Researcher: Which surface of the target does the binder cover? The target is a response regulator receiver domain-containing protein from Pedobacter, possibly just one domain of it.

The target sequence is: MEKVEILVVGCNPEILAVILRLINANEQWNATGAASYAETIDFLQSGTYSLLLLGAGLAEDEETGLRDFASANFPDLKIVDHFGGGSGLLFAEIYQALT

The starting minibinder, 87 residues long, is: SKGEKVWDKYEKKIKKEFPEVKSKFKDFEKYKIEIIESMGNVKLMLKVAKKFLKELIKALEKNGIKDNEYKEILNEFMEEMMKAPNQ

In silico complex, binder last:
């Protein structure tokens, strides 16, 4: 049925895999992973997402560029930093952004 | 209430899995009360739930319990709390 599409950006493949597994365990959500700035742009342009989770590993100017690109081109997309806390807060952060 | 049932379920699970933080739940009683009182306001409930989880994580980490050990149970708690207001 209809799922909330979440794009997760993270340059560490092991950390990214953990986040994707946690999100996809929720039947209402579907997580897609992007490992770079360029891949994130590609996914944003080829799919439709409700939430962009910005993880660790992007340079500061890349993160700023993504926020600017996403805000300019996808005004309904919610953008959230996740990687400041542990994975135990992940669902709380997602629910807060979507509510 | 369904929110109280979810809290009691996860308090029990957390105390069983992480007995090191068992006594801290006296300090967390205020969060239980605030969460249950806020079940009609999802944004407020989320704010209080996040504050509770941050303090719980602090206690777990202080006792040497790492993210990999507690992340699933804490996210399950949040998922179940989000289901409770719909009733």
């Amino acid at each position: 049925m209809e799922k909330v599409e979440i794009l997760v950006v993270g340059c560490n493949p092991e950390i990214l895999a953990v986040i994707l597994r946690l999100i996809n365990a929720n039947e209402q959500w579907n997580a897609t992973g992007a490992a770079s700035y360029a891949e994130t742009i590609d996914f944003l342009q080829s799919g439709t997402y409700s939430l962009l989770l910005l993880g660790a590993g992007l340079a500061e100017d890349e993160e700023t560029g993504l926020r600017d690109f996403a805000s300019a081109n996808f005004p309904d997309l919610k953008i959230v930093d996740h990687f400041g806390g542990g994975s135990g807060l992940l669902f709380a952060e997602i629910y807060q952004a979507l509510t | 209430s369904k929110g109280e049932k979810v809290w009691d379920k996860y308090e029990k699970k957390i105390k069983k899995e992480f007995p090191e933080v068992k006594s801290k739940f006296k300090d967390f009683e205020k969060y239980k009360i605030e969460i249950i009182e806020s079940m009609g306001n999802v944004k407020l409930m989320l704010k209080v739930a996040k504050k509770f989880l941050k303090e719980l994580i602090k206690a777990l980490e202080k006792n040497g319990i790492k993210d990999n050990e507690y992340k699933e149970i804490l996210n399950e708690f949040m998922e179940e709390m989000m289901k409770a207001p719909n009733q």

Modeller: Its third and fourth helices cover the target's loop at Ser87 and Gly88, the largely hydrophobic helix that follows, and Thr99 at the chain's end. Every structure and effect here is computed, with outcomes resting on a prediction model's assessment of the interface, and nothing is measured.

Researcher: What does alanine in place of Lys71, on the binder's fourth helix, do?

Modeller: Predicted affinity rises, and this candidate becomes the current lead. Alanine rests against the target's Ser87 as lysine does, so the long charged chain seems unnecessary there.

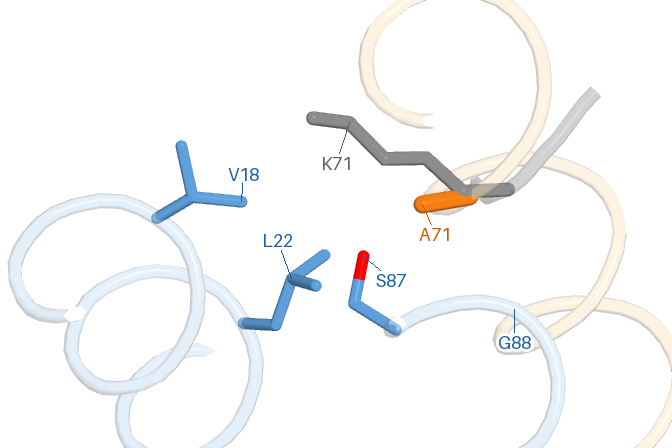
Alanine in place of Lys71 near the target's Ser87, with old side chains gray, new ones orange and target residues blue. Only one of the repeated predictions is pictured each time, with dashes for its possible hydrogen bonds; the text follows the consensus of the predictions, so the two can differ.

Researcher: And threonine in place of Lys50, on the third helix, with isoleucine in place of Met82, on the fourth?

Modeller: That is a poorer predicted binder. Threonine keeps the hydrogen bond to the target's Gln96 but loses the salt bridge to Glu93, while isoleucine still touches the target's Tyr95. The lost charge pair is a plausible cause, though either mutation could contribute.

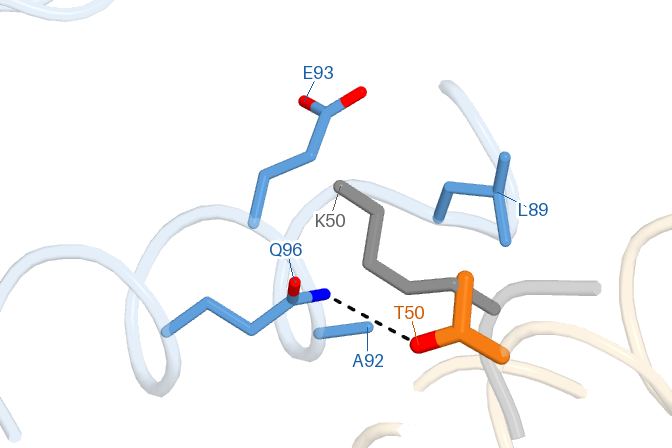
Threonine in place of Lys50, with the target's Glu93 and Gln96.

Researcher: What about asparagine in place of Leu46, on the third helix, with aspartate in place of Glu72, on the fourth?

Modeller: Predicted affinity rises, and both mutations enter the current lead. Asparagine trades packing on the target's Tyr95 for contact with Gln96 and a hydrogen bond to the Ala92 backbone. Glutamate only grazes the target's Leu22, whereas the shorter aspartate forms a salt bridge with Arg21. Neither mutation can take the credit alone.

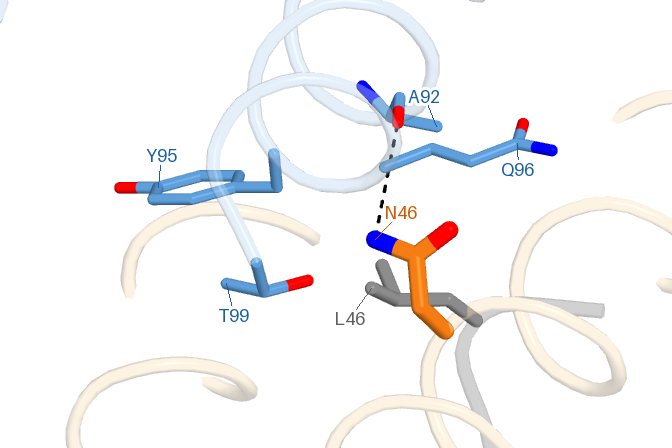
Asparagine in place of Leu46, with the target's Ala92, Tyr95 and Gln96.

Researcher: How about glutamate in place of Asp72, with glutamine in place of Leu74 on the same helix?

Modeller: Predicted affinity falls. Leucine hardly reaches the target's Gly88, and glutamine packs there and hydrogen-bonds to its backbone. But the binder's Ile57 loses touch with that glycine, and the salt bridge to the target's Arg21 disappears. With the charge unchanged, that bridge apparently depends on side-chain length.

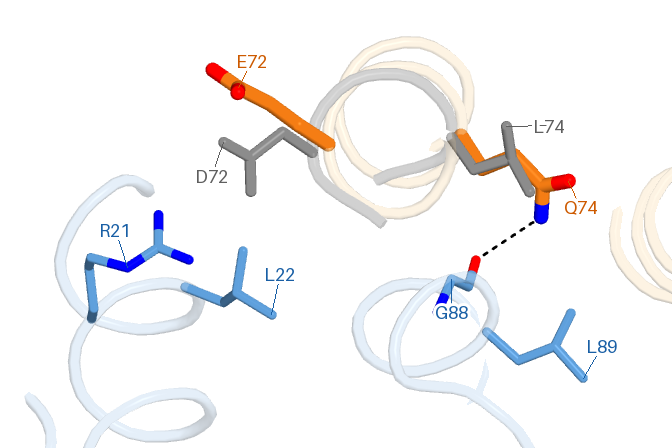
Glutamate in place of Asp72 and glutamine in place of Leu74, with the target's Arg21 and Gly88.

Researcher: Take tryptophan in place of Leu53, on the third helix, and tyrosine in place of Ala71.

Modeller: This is a far poorer predicted binder, with no reliable placement on the target. In the current lead, Leu53 meets the target's Leu89 and Ala71 meets Ser87. The large rings may not fit, but that is only an inference.

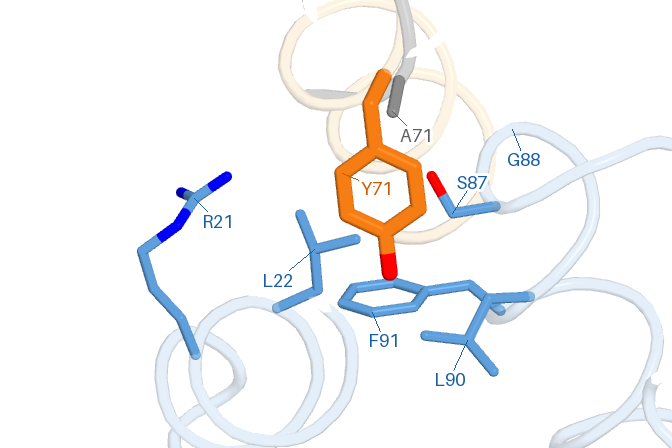
Tyrosine in place of Ala71, laid onto the earlier design's pose, near the target's Leu22 and Ser87.

Researcher: And asparagine in place of Leu53, alone?

Modeller: Predicted affinity falls. Packing against the target's Leu89 gives way to a hydrogen bond with the Gly88 backbone, and the binder's Val42 loses the target's Thr99. A polar bond seems a poor exchange for two leucines shielding each other from water.

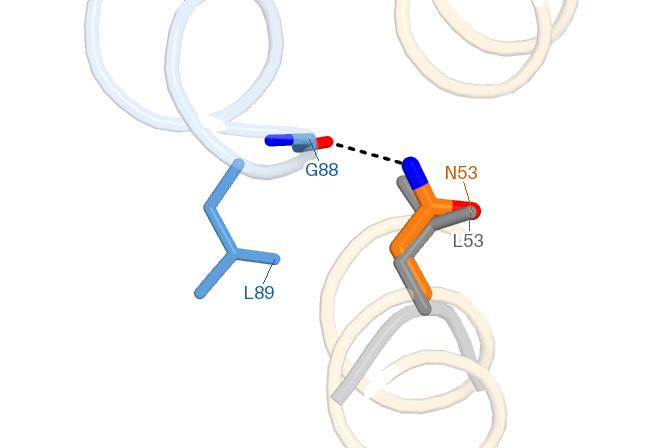
Asparagine in place of Leu53, with the target's Gly88 and Leu89.

Researcher: What follows from arginine in place of Tyr70, on the fourth helix, with methionine in place of Asp72?

Modeller: Predicted affinity falls sharply. The tyrosine lies against the target's Gly88, where the absent side chain lets a ring approach the backbone, but arginine finds no lasting contact. Methionine gives up the salt bridge to the target's Arg21 and merely brushes Leu22. Either loss could matter.

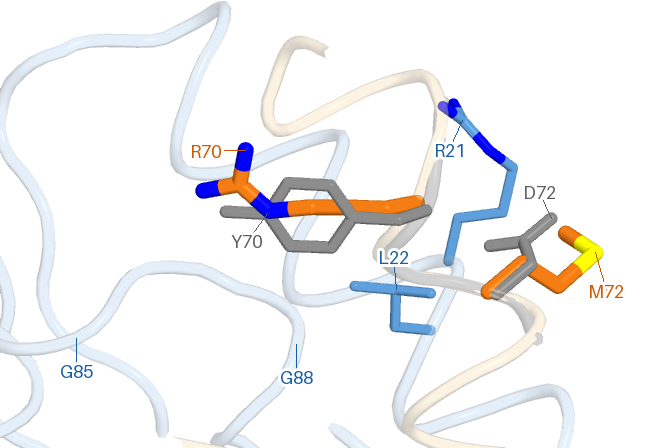
Arginine in place of Tyr70 and methionine in place of Asp72, with the target's Arg21, Leu22 and Gly88.

Researcher: What does glutamate in place of Asn75, on the fourth helix, do?

Modeller: It makes a much poorer predicted binder, and the complex has no dependable arrangement. Asparagine packs on the target's Gly88 and Phe91 and hydrogen-bonds to the backbone of Ser87 and Phe91. Its amide both donates and accepts hydrogen bonds. Glutamate is longer, cannot donate, and would probably bury a charge.

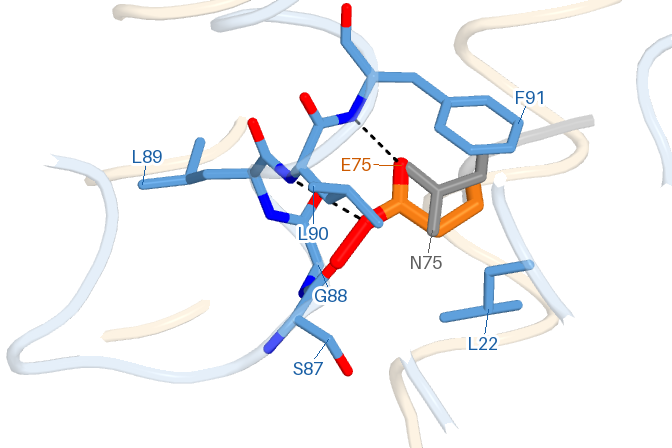
Glutamate in place of Asn75, with the target's Ser87, Gly88 and Phe91.

Researcher: And tyrosine in place of Asn75?

Modeller: Predicted affinity falls steeply. The ring packs on the target's Leu22, Leu90 and Phe91, and the residue hydrogen-bonds to the Leu22 backbone. However, asparagine's backbone bonds are gone, and contacts shift elsewhere, with the binder's Met78 leaving the target's Tyr95. Extra packing apparently cannot replace the small amide's fit.

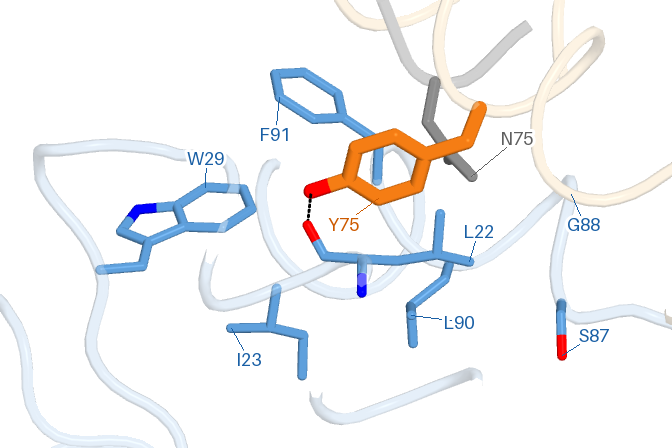
Tyrosine in place of Asn75, with the target's Leu22, Leu90 and Phe91.

Researcher: What about aspartate in place of Leu53 and lysine in place of Leu74?

Modeller: The candidate is a far poorer predicted binder, and its position on the target is uncertain. The leucines sit by the target's Leu89 and Gly88, respectively. Neither target residue offers a countercharge, so removing water from the new side chains would probably be costly.

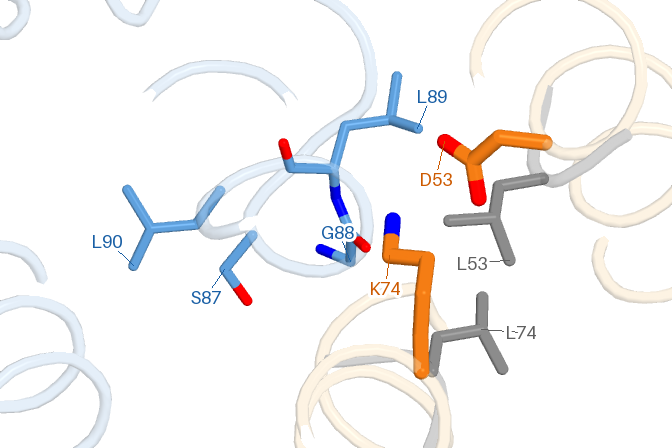
Aspartate in place of Leu53 and lysine in place of Leu74, laid onto the earlier design's pose, by the target's Gly88 and Leu89.

Researcher: How does glutamine in place of Met82 fare?

Modeller: Predicted affinity falls. Both side chains touch the target's Tyr95, but methionine's nonpolar chain may suit the ring better. The binder's Asn46 also shifts, leaving the target's Ala92 and Gln96 for a hydrogen bond with Thr99.

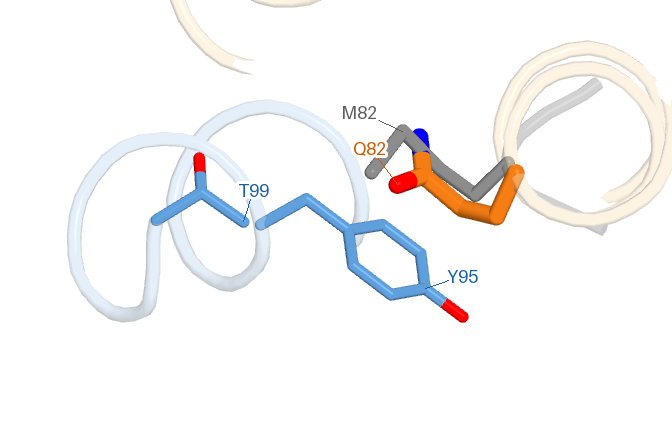
Glutamine in place of Met82, with the target's Tyr95 and Thr99.

Researcher: And leucine in place of Asn46, with alanine in place of Glu79 on the fourth helix?

Modeller: That is a better predicted binder and becomes the current lead. The restored leucine gives up the backbone bond to the target's Ala92 and packs on Tyr95 and Gln96. Alanine loses glutamate's contact with the target's Asn26 but keeps Phe91. Nonpolar groups may suit these aromatic neighbours, though the two effects cannot be separated.

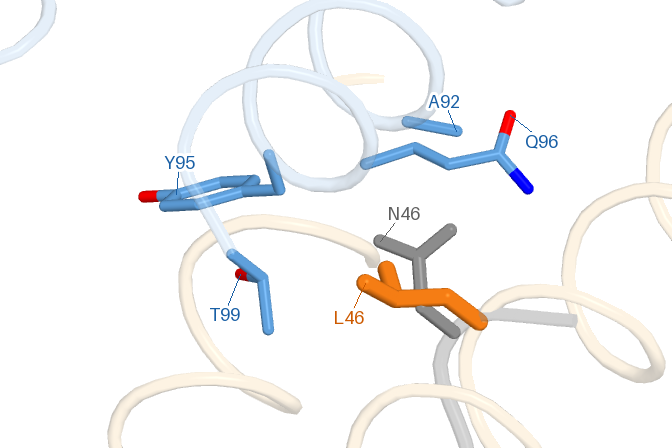
Leucine in place of Asn46, with the target's Ala92, Tyr95 and Gln96.

Researcher: What happens with aspartate in place of Asn75 and leucine in place of Ala79?

Modeller: Predicted affinity falls a long way. In the current lead, Asn75 bonds to the backbone of the target's Ser87, Leu90 and Phe91. Aspartate, similar in shape but lacking a side-chain donor, keeps only the Phe91 bond. The binder's Asp67 and Tyr70 also lose contacts with the target's loop. Leucine touches the target's Phe91 and adds Asn26, and its share in the result is unknown.

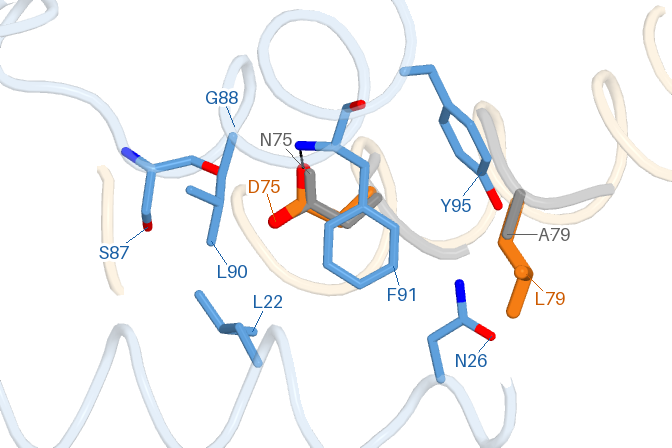
Aspartate in place of Asn75 and leucine in place of Ala79, with the target's Asn26, Ser87, Leu90 and Phe91.

Researcher: Consider histidine in place of Leu46 and arginine in place of Asn75.

Modeller: It is a much poorer predicted binder, with no trustworthy docking. Histidine is more polar than the leucine against the target's Tyr95 and Gln96. Arginine can donate hydrogen bonds but is probably too long for asparagine's site. Other replacements of Asn75 make it the likelier cause, without clearing histidine.

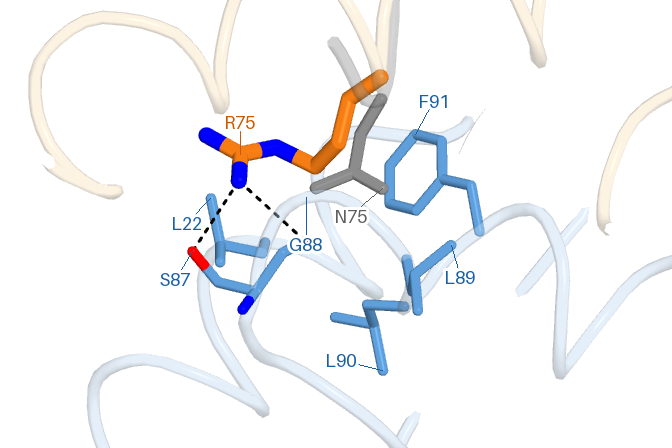
Arginine in place of Asn75, with the target's Ser87, Leu90 and Phe91.

Researcher: What about glutamate in place of Lys50 and alanine in place of Leu53?

Modeller: Predicted affinity falls heavily, and no convincing complex emerges. Glutamate would put a like charge near the target's Glu93, where lysine forms a salt bridge. Alanine would cover less of the target's Leu89. Both could plausibly contribute.

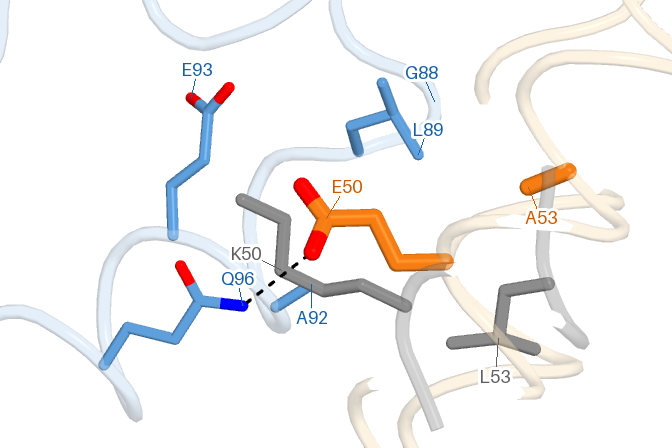
Glutamate in place of Lys50 and alanine in place of Leu53, with the target's Leu89 and Glu93.

Researcher: And serine in place of Leu46?

Modeller: Predicted affinity falls. Leucine packs on the target's Tyr95 and Gln96, while serine only skims Gln96 and Thr99. It seems too short to supply either leucine's packing or the backbone bond asparagine makes here.

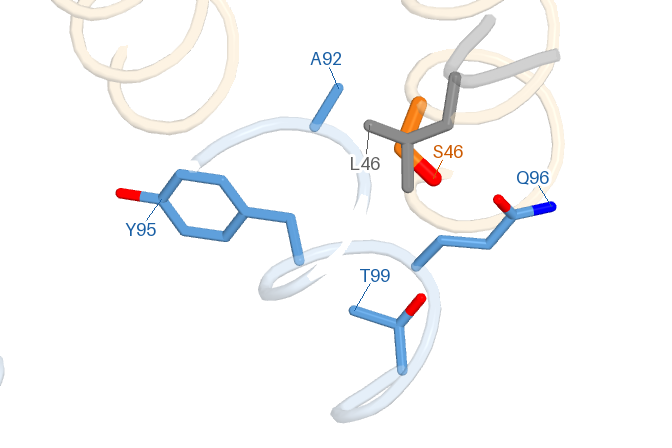
Serine in place of Leu46, with the target's Tyr95, Gln96 and Thr99.

Researcher: How about leucine in place of Ala71 and methionine in place of Leu74?

Modeller: The pair gives a poorer predicted binder. The new leucine keeps the target's Ser87 and adds Leu22, and methionine preserves contact with Gly88. Yet the binder's Ile57 loses that glycine, and its Asp67 loses the target's Gly86 and a bond to the Ser87 backbone. The new side chains may nudge the binder away from the loop.

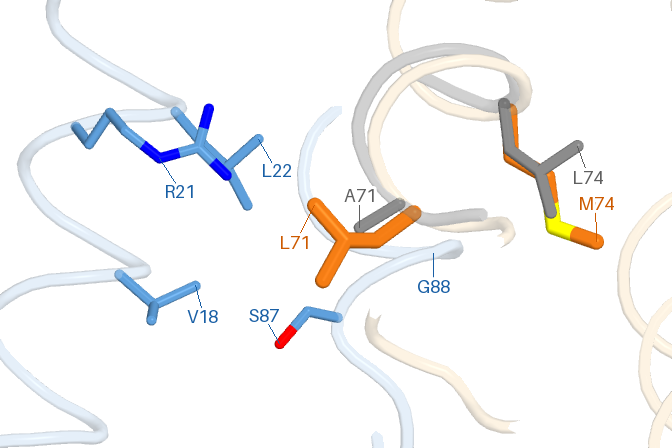
Leucine in place of Ala71 and methionine in place of Leu74, with the target's Leu22, Ser87 and Gly88.

Researcher: And leucine in place of Lys50, with phenylalanine in place of Lys83 on the fourth helix?

Modeller: Predicted affinity falls. Leucine still touches the target's Ala92 but forfeits the salt bridge to Glu93 and the hydrogen bond to Gln96. Phenylalanine swaps a faint contact with the target's Glu27 for packing on Gln28. Losing Lys50 is the likelier cause, although no candidate isolates it.

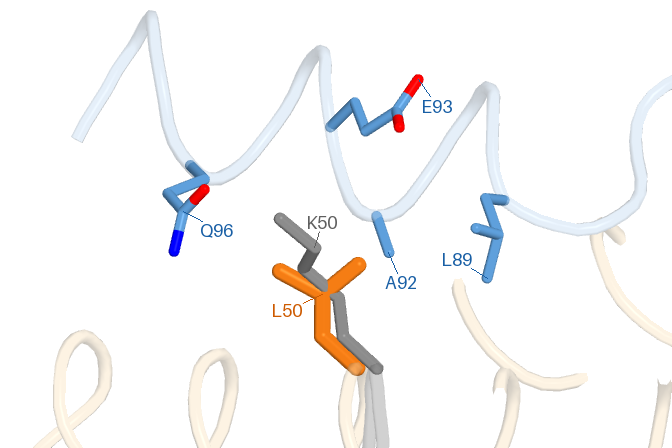
Leucine in place of Lys50, with the target's Ala92, Glu93 and Gln96.

Researcher: Which design is best overall?

Modeller: The current lead, a far better predicted binder than the start, with a confidently modelled interface. It carries alanine in place of Lys71, aspartate in place of Glu72 and alanine in place of Glu79.

Its sequence is: SKGEKVWDKYEKKIKKEFPEVKSKFKDFEKYKIEIIESMGNVKLMLKVAKKFLKELIKALEKNGIKDNEYADILNEFMAEMMKAPNQ

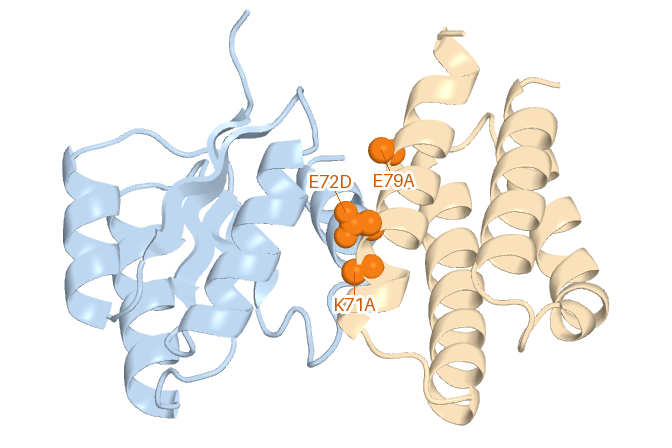
The whole final complex, with the target pale blue, the binder pale orange and side chains that differ from the start as orange spheres.

Researcher: So what does this target want from a binder?

Modeller: The predictions most clearly favor asparagine at binder position 75, a small neutral amide bonding to the target's backbone at Ser87, Leu90 and Phe91. Around it they favor nonpolar packing: Leu53 on the target's Leu89, and Leu46 and Met82 on its Tyr95. The binder's Met78 also lies on that helix and Asp67 bonds to the target's Ser87, though neither is varied.

Alanine suits position 71, beside the target's Ser87. Resting only on paired mutations, the predictions also favor Tyr70 and Leu74 against the target's Gly88, Ala79 against its Phe91, and charge pairs from Lys50 to its Glu93 and from Asp72 to its Arg21. They argue against charge or bulk at position 75, polar side chains at 53 and 82, serine at 46, and probably crowding of the target's loop. A new contact is no gain if it displaces a better one.